The starting design was a 64-residue minibinder, two helices and a tail loop, set against actin-related protein 2/3 complex subunit 3.

Target sequence: MCGMGVLPIKTKYKGPAPRYTGPADQPDIIDEAISFFKANVLFRNYEVKGPADRVLIYLTLYISQAINQMVNQSKGGAQKNLFNLAIQNFAVPGDKNFALAGFVSNPANRAEADQIRQYLTQLRQETGDRLIEAVYAFGENEPSKWWMCFSKRKFLNKNL

Starting binder: SEEDLEEEMYEWMKRMLKRLAKEDPDFSEDDFKFDPNASLDENFEEFMKFMYKRLGLDDFEFFQ

Here is the predicted structure of the unmutated complex.
């Protein structure tokens, strides 16, 4: 869909992603994006070998924006900020200001444009929920310094 | 636990050094050494400064 992989994800959010049917402890694409975020920012690796890598690049950009929304925030404040970030009127493939225009295809028709927006919303919502749990694992009053040291680092110097 | 976190952070830094050694023919893993008398915070700060310099990145802002 727009050259991006439509991958099974472990989520309660409704959307185009296939239902995940594997073991609960197997990583999905969101787990992979979170696990490799620090390395990908550090080494600036964004090689695209297939449709799944385009999702990883998108999620790496999203995580970078998400942790920036956690600066000086409690867990509750971060949850509010990430709720809004996930559902705001963000750019999608085909829009003039879409950050990854060189890595994806335009939607083939209006139905695909609607589906890709729903898919990206689903990805953003679930990633935000998991990221919050990781960043506030050791305290709800302030975000973990082991994440926040990357808060001013822009992946690919782009914003979604 | 905090001890588990420290172990995970040192393992992560070691993996980054191994990756750098594979990708940069002029780098050996021995070119960066952790100080056994330093804290995790001190070793991580020195590690990140080293990586940023080696990889040509901008300034690293240690903990806010």
């Amino acid at each position: 869909m727009c050259g991006m992989g439509v991958l099974p994800i472990k989520t309660k959010y409704k959307g185009p992603a296939p239902r995940y049917t594997g073991p609960a402890d197997q990583p999905d694409i969101i787990d992979e994006a979170i696990s490799f975020f620090k390395a990908n920012v550090l080494f600036r690796n964004y090689e695209v070998k297939g449709p799944a890598d385009r999702v990883l690049i998108y999620l790496t950009l999203y995580i970078s924006q998400a942790i920036n929304q956690m600066v000086n925030q409690s867990k509750g404040g971060a949850q509010k900020n990430l709720f809004n970030l996930a559902i705001q009127n963000f750019a999608v493939p085909g829009d003039k200001n879409f950050a990854l225009a060189g890595f994806v295809s335009n939607p083939a028709n209006r139905a695909e444009a609607d589906q890709i927006r729903q898919y990206l919303t689903q990805l953003r919502q679930e990633t935000g929920d998991r990221l919050i749990e990781a960043v506030y694992a050791f305290g709800e009053n302030e975000p973990s310094k082991w994440w926040m040291c990357f808060s001013k680092r822009k992946f690919l110097n782009k914003n979604l | 636990s905090e001890e588990d976190l420290e172990e995970e952070m040192y393992e992560w830094m070691k993996r980054m050094l191994k990756r750098l050694a594979k990708e940069d023919p002029d780098f050996s893993e021995d070119d960066f050494k952790f100080d056994p008398n330093a804290s995790l915070d001190e070793n991580f700060e020195e590690f990140m400064k080293f990586m940023y310099k080696r990889l040509g990145l901008d300034d690293f802002e240690f903990f806010q």

Both helices lay across two largely hydrophobic patches, one around target L42 and F43, the other around target W146, C149 and F150. The tail ran along a positively charged rim formed by target R44, K145, K152 and R153. All structures and effects on binding here are computed estimates, plausible but not measured.

Each step began from the best design so far. Residues belong to the binder unless marked as the target's.

## Step 1: Positions 40, 57 and 63

L40->V + L57->N + F63->P was predicted to stabilize the complex. V40 stayed against target W146, N57 traded nonpolar contacts for a hydrogen bond to target R44, and position 63 moved from target K145 and W146 to M148 and C149. No replacement could be credited alone, and all three were carried forward.

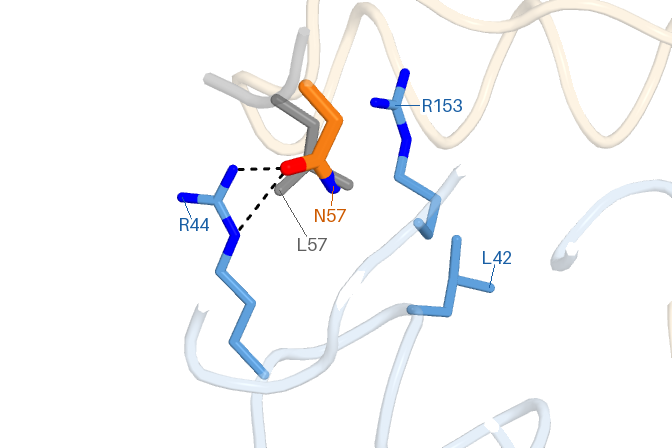
L57->N near target L42, R44 and R153, with the old side chain gray, the new one orange and target residues blue. Each close-up shows one of several predicted models, with close polar atoms joined by dashes; the text follows the consensus of the predictions, so the two can differ.

## Step 2: Positions 9 and 40

Taken together, M9->P + V40->L appeared to disfavor binding in the model. Leucine still reached target W146, but P9 lost methionine's contact with that ring. Proline may also have distorted the first helix, since E2 and E6 lost contacts too.

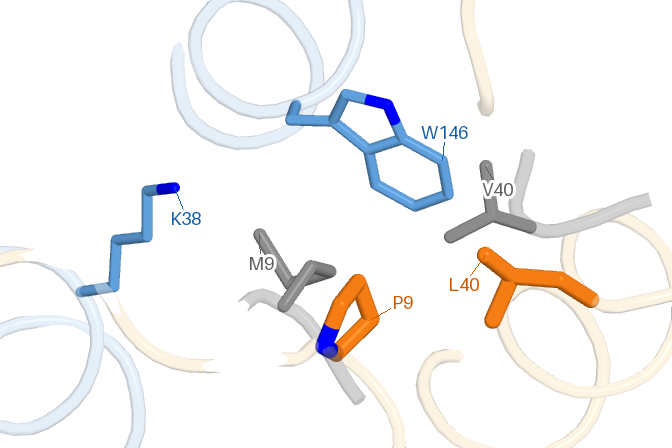
M9->P + V40->L near target K38 and W146.

## Step 3: Positions 19, 44 and 63

With R19->W + F44->Y + P63->A, predicted affinity fell sharply. W19 remained on target F43, Y44 added a hydrogen bond to the backbone of target W146, and A63 lost target C149. Q64 also lost its backbone hydrogen bond to target K145, suggesting a loosened tail.

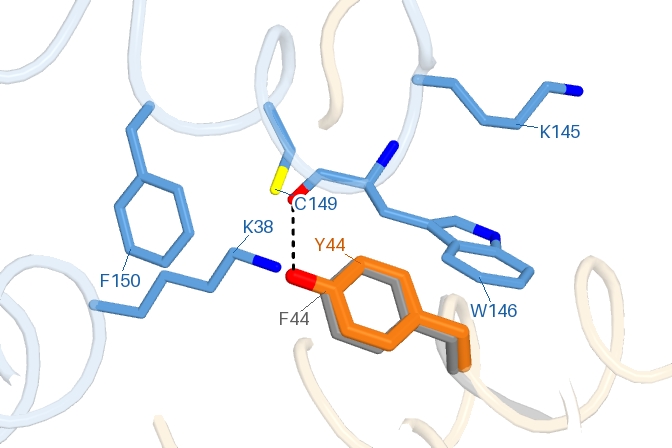
F44->Y near target W146, C149 and F150.

## Step 4: Positions 5 and 51

After L5->V + M51->Y, the binder showed a large loss in computed affinity. V5 reached target W146 as well as F138, and Y51 kept target L42 and F43. The binder shifted, however, and V40 left target W146. New salt bridges to target K145 apparently did not compensate.

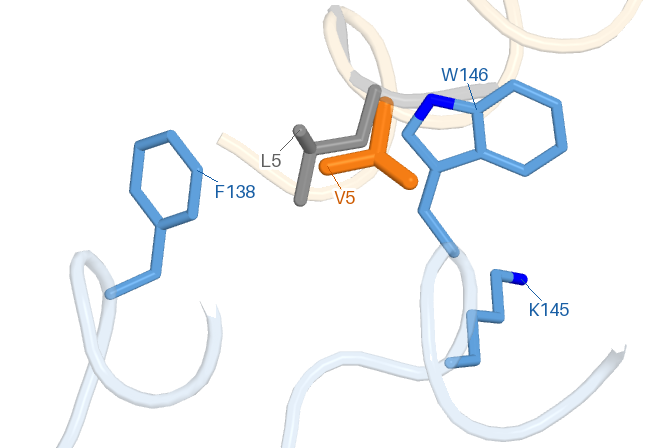
L5->V near target F138, K145 and W146, with the old binder laid onto the new pose.

## Step 5: Positions 55 and 63

The complex bearing L55->E + P63->V was predicted to be much looser. E55 left target L42 and F43 for salt bridges with target R44 and R153, while V63 exchanged target C149 for V71 and K152. Charge pairing may have been a poor substitute for hydrophobic cover.

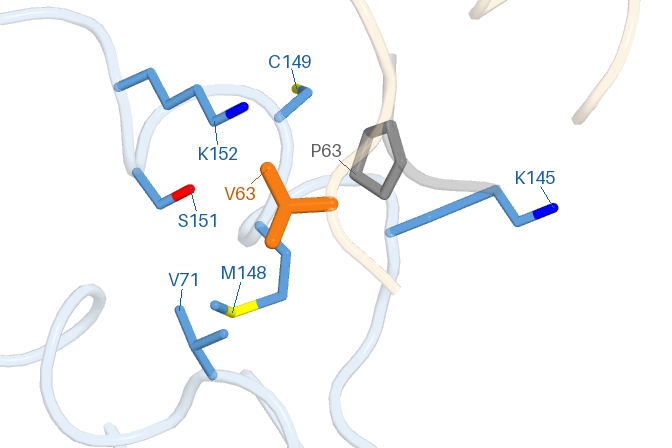
P63->V near target V71, M148, C149 and K152.

## Step 6: Positions 52 and 60

Consider Y52->R + F60->Y, which hurt modelled binding. Y52 had rested against target L42 and R153, whereas arginine put a positive charge beside the latter, probably causing repulsion. Y60 left target C149 and only grazed target R44 and R153.

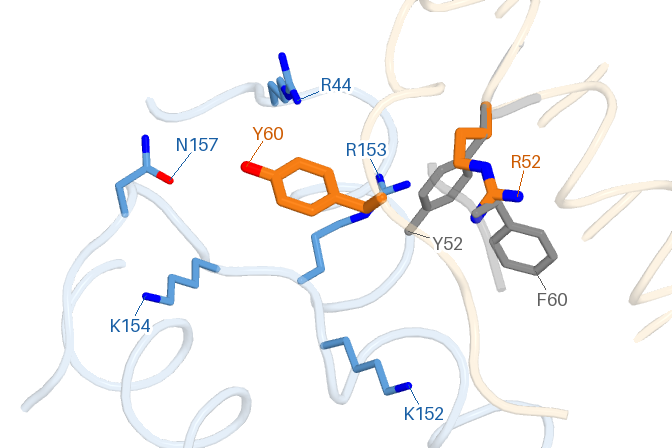
Y52->R + F60->Y near target R44, K152 and R153, with the old binder laid onto the new pose.

## Step 7: Positions 5, 44 and 61

L5->D + F44->N + E61->S greatly destabilized the predicted complex. D5 set a charge against the nonpolar ring of target F138, N44 no longer reached target C149, and S61 gave up the salt bridge to target K152. Any of these could have contributed.

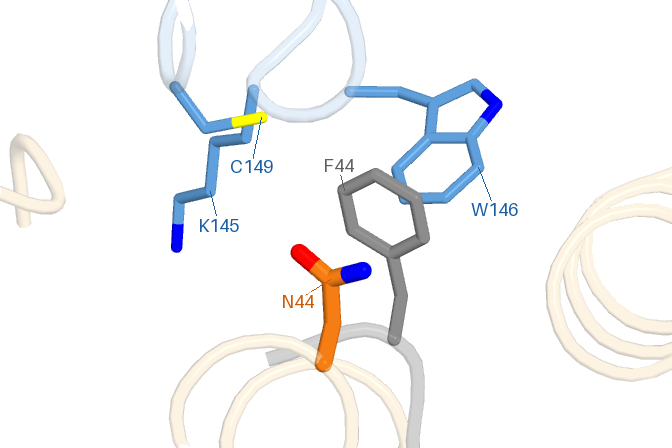
F44->N near target K145, W146 and C149.

## Step 8: Positions 2 and 57

As a pair, E2->R + N57->Y appeared to favor binding in the model. R2 touched target F138 as glutamate had. Y57 kept the hydrogen bond to target R44, added another to the backbone of target L42, and lay against target L42, R44 and R153. Tyrosine thus seemed to combine the original leucine's packing with asparagine's polarity, though its effect was not isolated. Both replacements were kept.

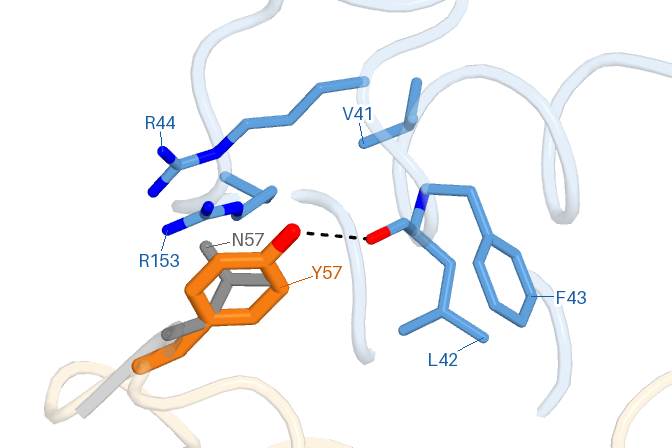
N57->Y near target L42, R44 and R153.

## Step 9: Positions 12, 19 and 51

With W12->G + R19->H + M51->F, expected affinity dropped steeply. Glycine removed the large ring resting on target K38 and may have weakened the helix. H19 kept target F43 but lost a hydrogen bond to target N45, and F51 lost target L42.

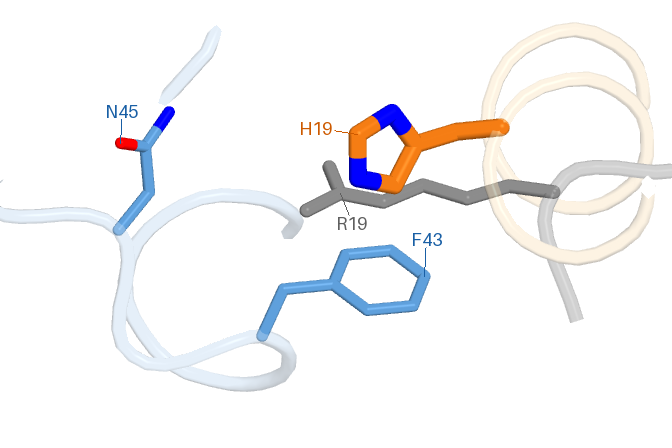
R19->H near target F43 and N45.

## Step 10: Positions 41 and 61

After D41->S + E61->Q, the binder lost predicted affinity. D41 had formed a hydrogen bond with target W146, and E61 a salt bridge with target K152. Neither successor held a steady contact, presumably because serine was too short and glutamine lacked the charge.

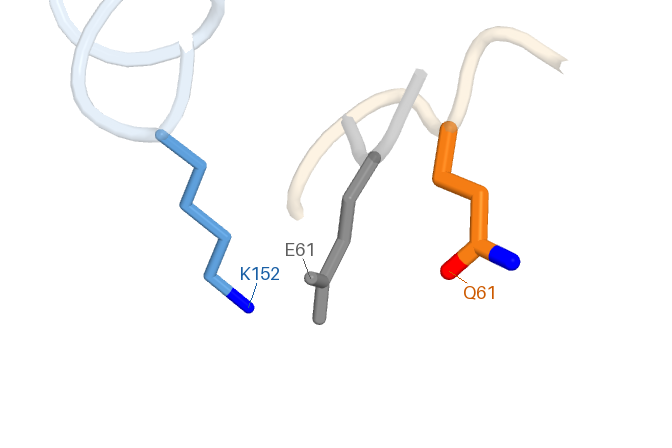
E61->Q near target K152.

## Step 11: Positions 6 and 9

The complex bearing E6->I + M9->G was computed to be about as tight as with the best design so far, and neither replacement was kept. Position 6 moved from target W146 to F138, and G9 only brushed target W146. New contacts elsewhere, including L5 with target A137, may have offset the loss.

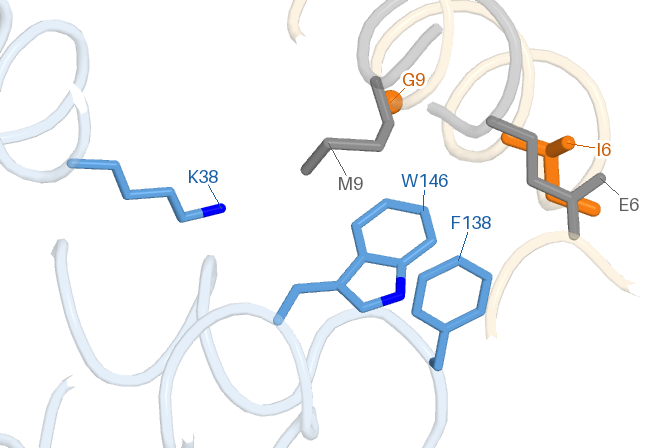
E6->I + M9->G near target K38, F138 and W146.

## Step 12: Positions 2, 59 and 63

Next came R2->E + D59->M + P63->Y, which badly hurt predicted binding. Position 2 left target F138, position 59 lost its salt bridge to target R153, and position 63 left target K145, M148 and C149. The binder shifted and F62 lost its contacts as well, consistent with a tail coming loose.

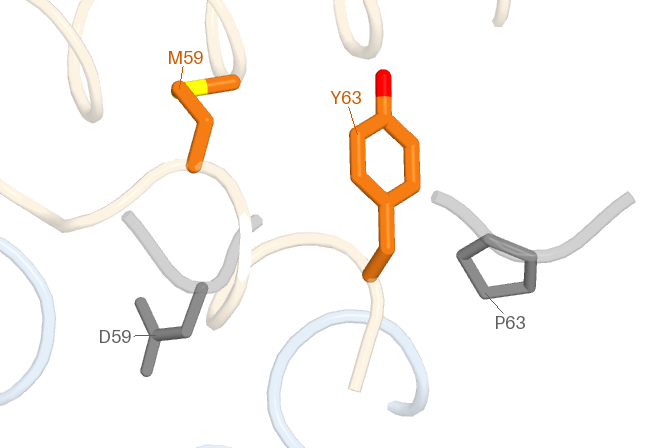
D59->M + P63->Y, with the old binder laid onto the new pose and no target residue close enough to draw.

## Step 13: Positions 19, 44 and 64

R19->E + F44->Y + Q64->H left predicted stability about unchanged and was not adopted. E19 kept target F43 but lost target N45, Y44 again bonded to the backbone of target W146, and position 64 still skimmed target K145. This suggested that Y44 alone did not explain the loss in step 3.

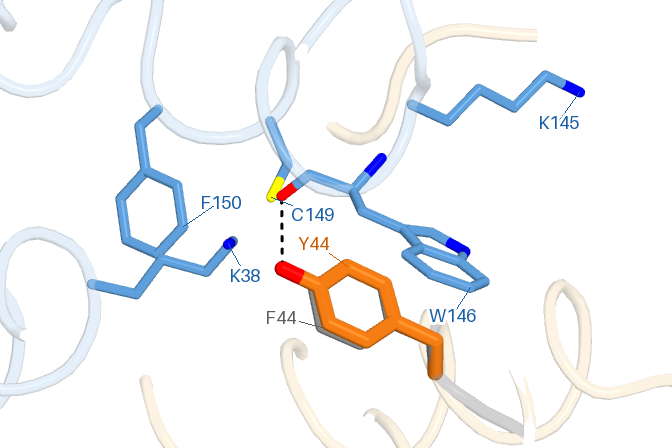
F44->Y beside target W146, C149 and F150.

## Step 14: Position 52

Taken on its own, Y52->F appeared to favor binding in the model. The ring kept target L42 and R153 and gained target F150, so removing the hydroxyl probably let it settle better into this nonpolar surface. F60 regained target C149, and L55 its backbone hydrogen bond to target R44. F52 was carried forward.

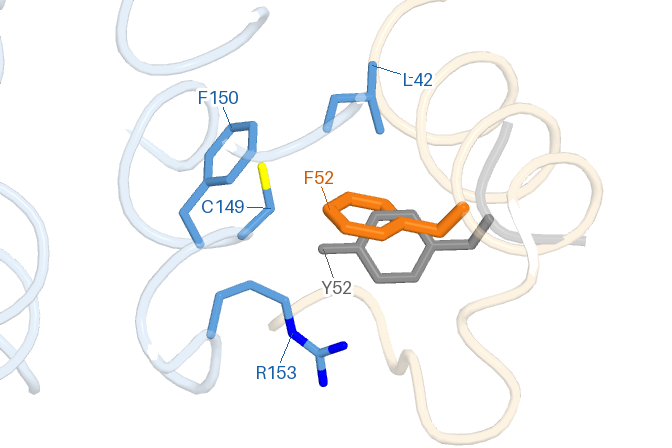
Y52->F near target L42, F150 and R153.

## Step 15: Position 44

Through F44->L alone, computed affinity fell sharply. Leucine touched target W146 but missed C149, and F52 lost target F150. Hydrophobicity was apparently not enough here without the reach of an aromatic ring.

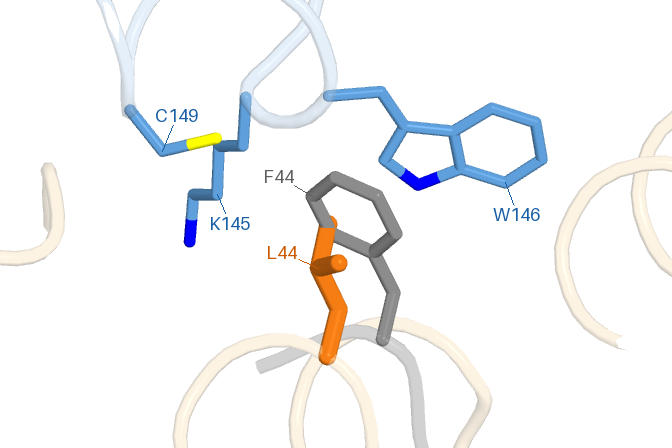
F44->L near target K145, W146 and C149.

## Step 16: Positions 9, 52 and 63

After M9->A + F52->W + P63->W, the binder showed a large predicted loss in affinity. A9 and W52 kept their predecessors' partners, but W63 left target M148 and C149 for K145. F60, F62 and Q64 also lost contacts, so the added bulk may have displaced the tail.

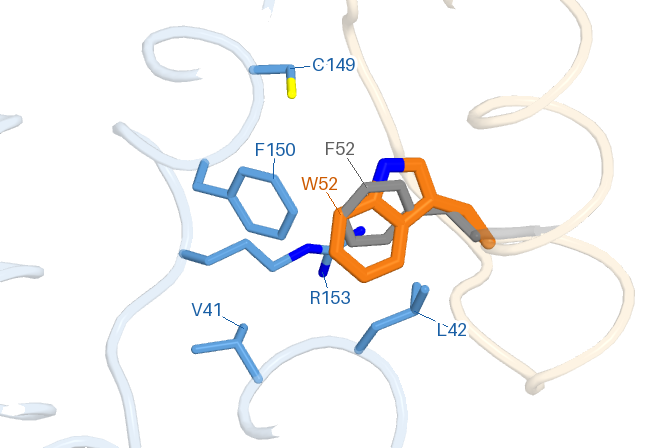
F52->W near target L42, F150 and R153.

## Step 17: Positions 2, 5 and 23

The complex bearing R2->K + L5->A + E23->I was predicted to be about as tight as before, and the set was not kept. K2 and A5 retained target F138, A5 also met target W146, and I23 stayed on target F43. These positions seemed fairly tolerant.

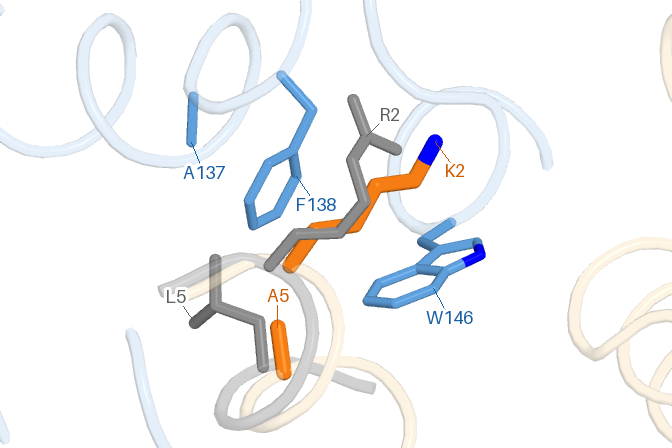
R2->K + L5->A near target A137, F138 and W146.

## Step 18: Positions 19 and 62

Consider R19->F + F62->L, which greatly hurt modelled binding. F19 stayed on target F43, while L62 kept target C149 but lost K145. Q64 also lost its backbone bond to that lysine. These modest changes did not fully explain so large a drop.

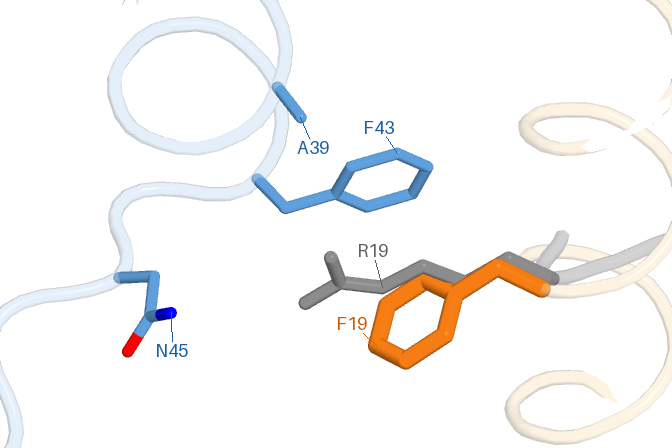
R19->F near target A39, F43 and N45.

## Step 19: Positions 44 and 55

F44->L + L55->F was predicted to destabilize the complex. L44 again missed target C149, and F52 again lost target F150. F55 covered target L42 and F43 but lacked the backbone bond to target R44. Given step 15, L44 was the likelier cause.

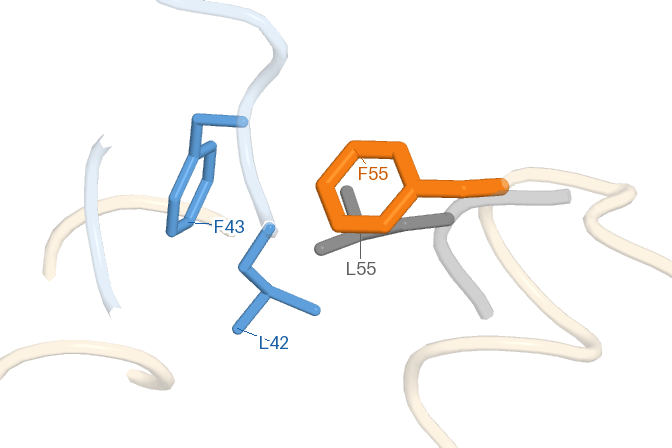
L55->F near target L42 and F43.

## The resulting design

The best design overall came from step 14 and was predicted to bind far better than the start, with a confidently modelled interface. Relative to the start, it carried E2->R + L40->V + Y52->F + L57->Y + F63->P.

Final binder: SREDLEEEMYEWMKRMLKRLAKEDPDFSEDDFKFDPNASVDENFEEFMKFMFKRLGYDDFEFPQ

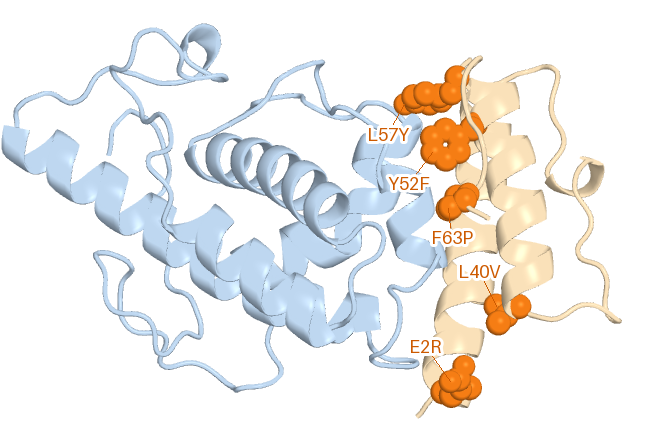
The final complex, with the target pale blue, the binder pale orange and side chains that differ from the start as orange spheres.

## What this target wants

The predictions favored aromatic rings at the core: phenylalanine, or perhaps tyrosine, at 44 spanning target W146 and C149, and phenylalanine at 52 reaching target L42 and F150. Only these positions were tested singly. Grouped replacements pointed to leucine at 55 over target L42 and F43, tyrosine at 57 for both packing and backbone hydrogen bonds, and F62 and P63 to seat the tail near target C149. They also supported keeping W12 against target K38, and the acids D41, D59 and E61 near target W146, R153 and K152 respectively.

The predictions disfavored smaller, nonaromatic side chains at 44. Designs with charge at 52 or 55, proline at 9 in the first helix, or any tested substitute for P63 also fared worse, although those replacements always came with others.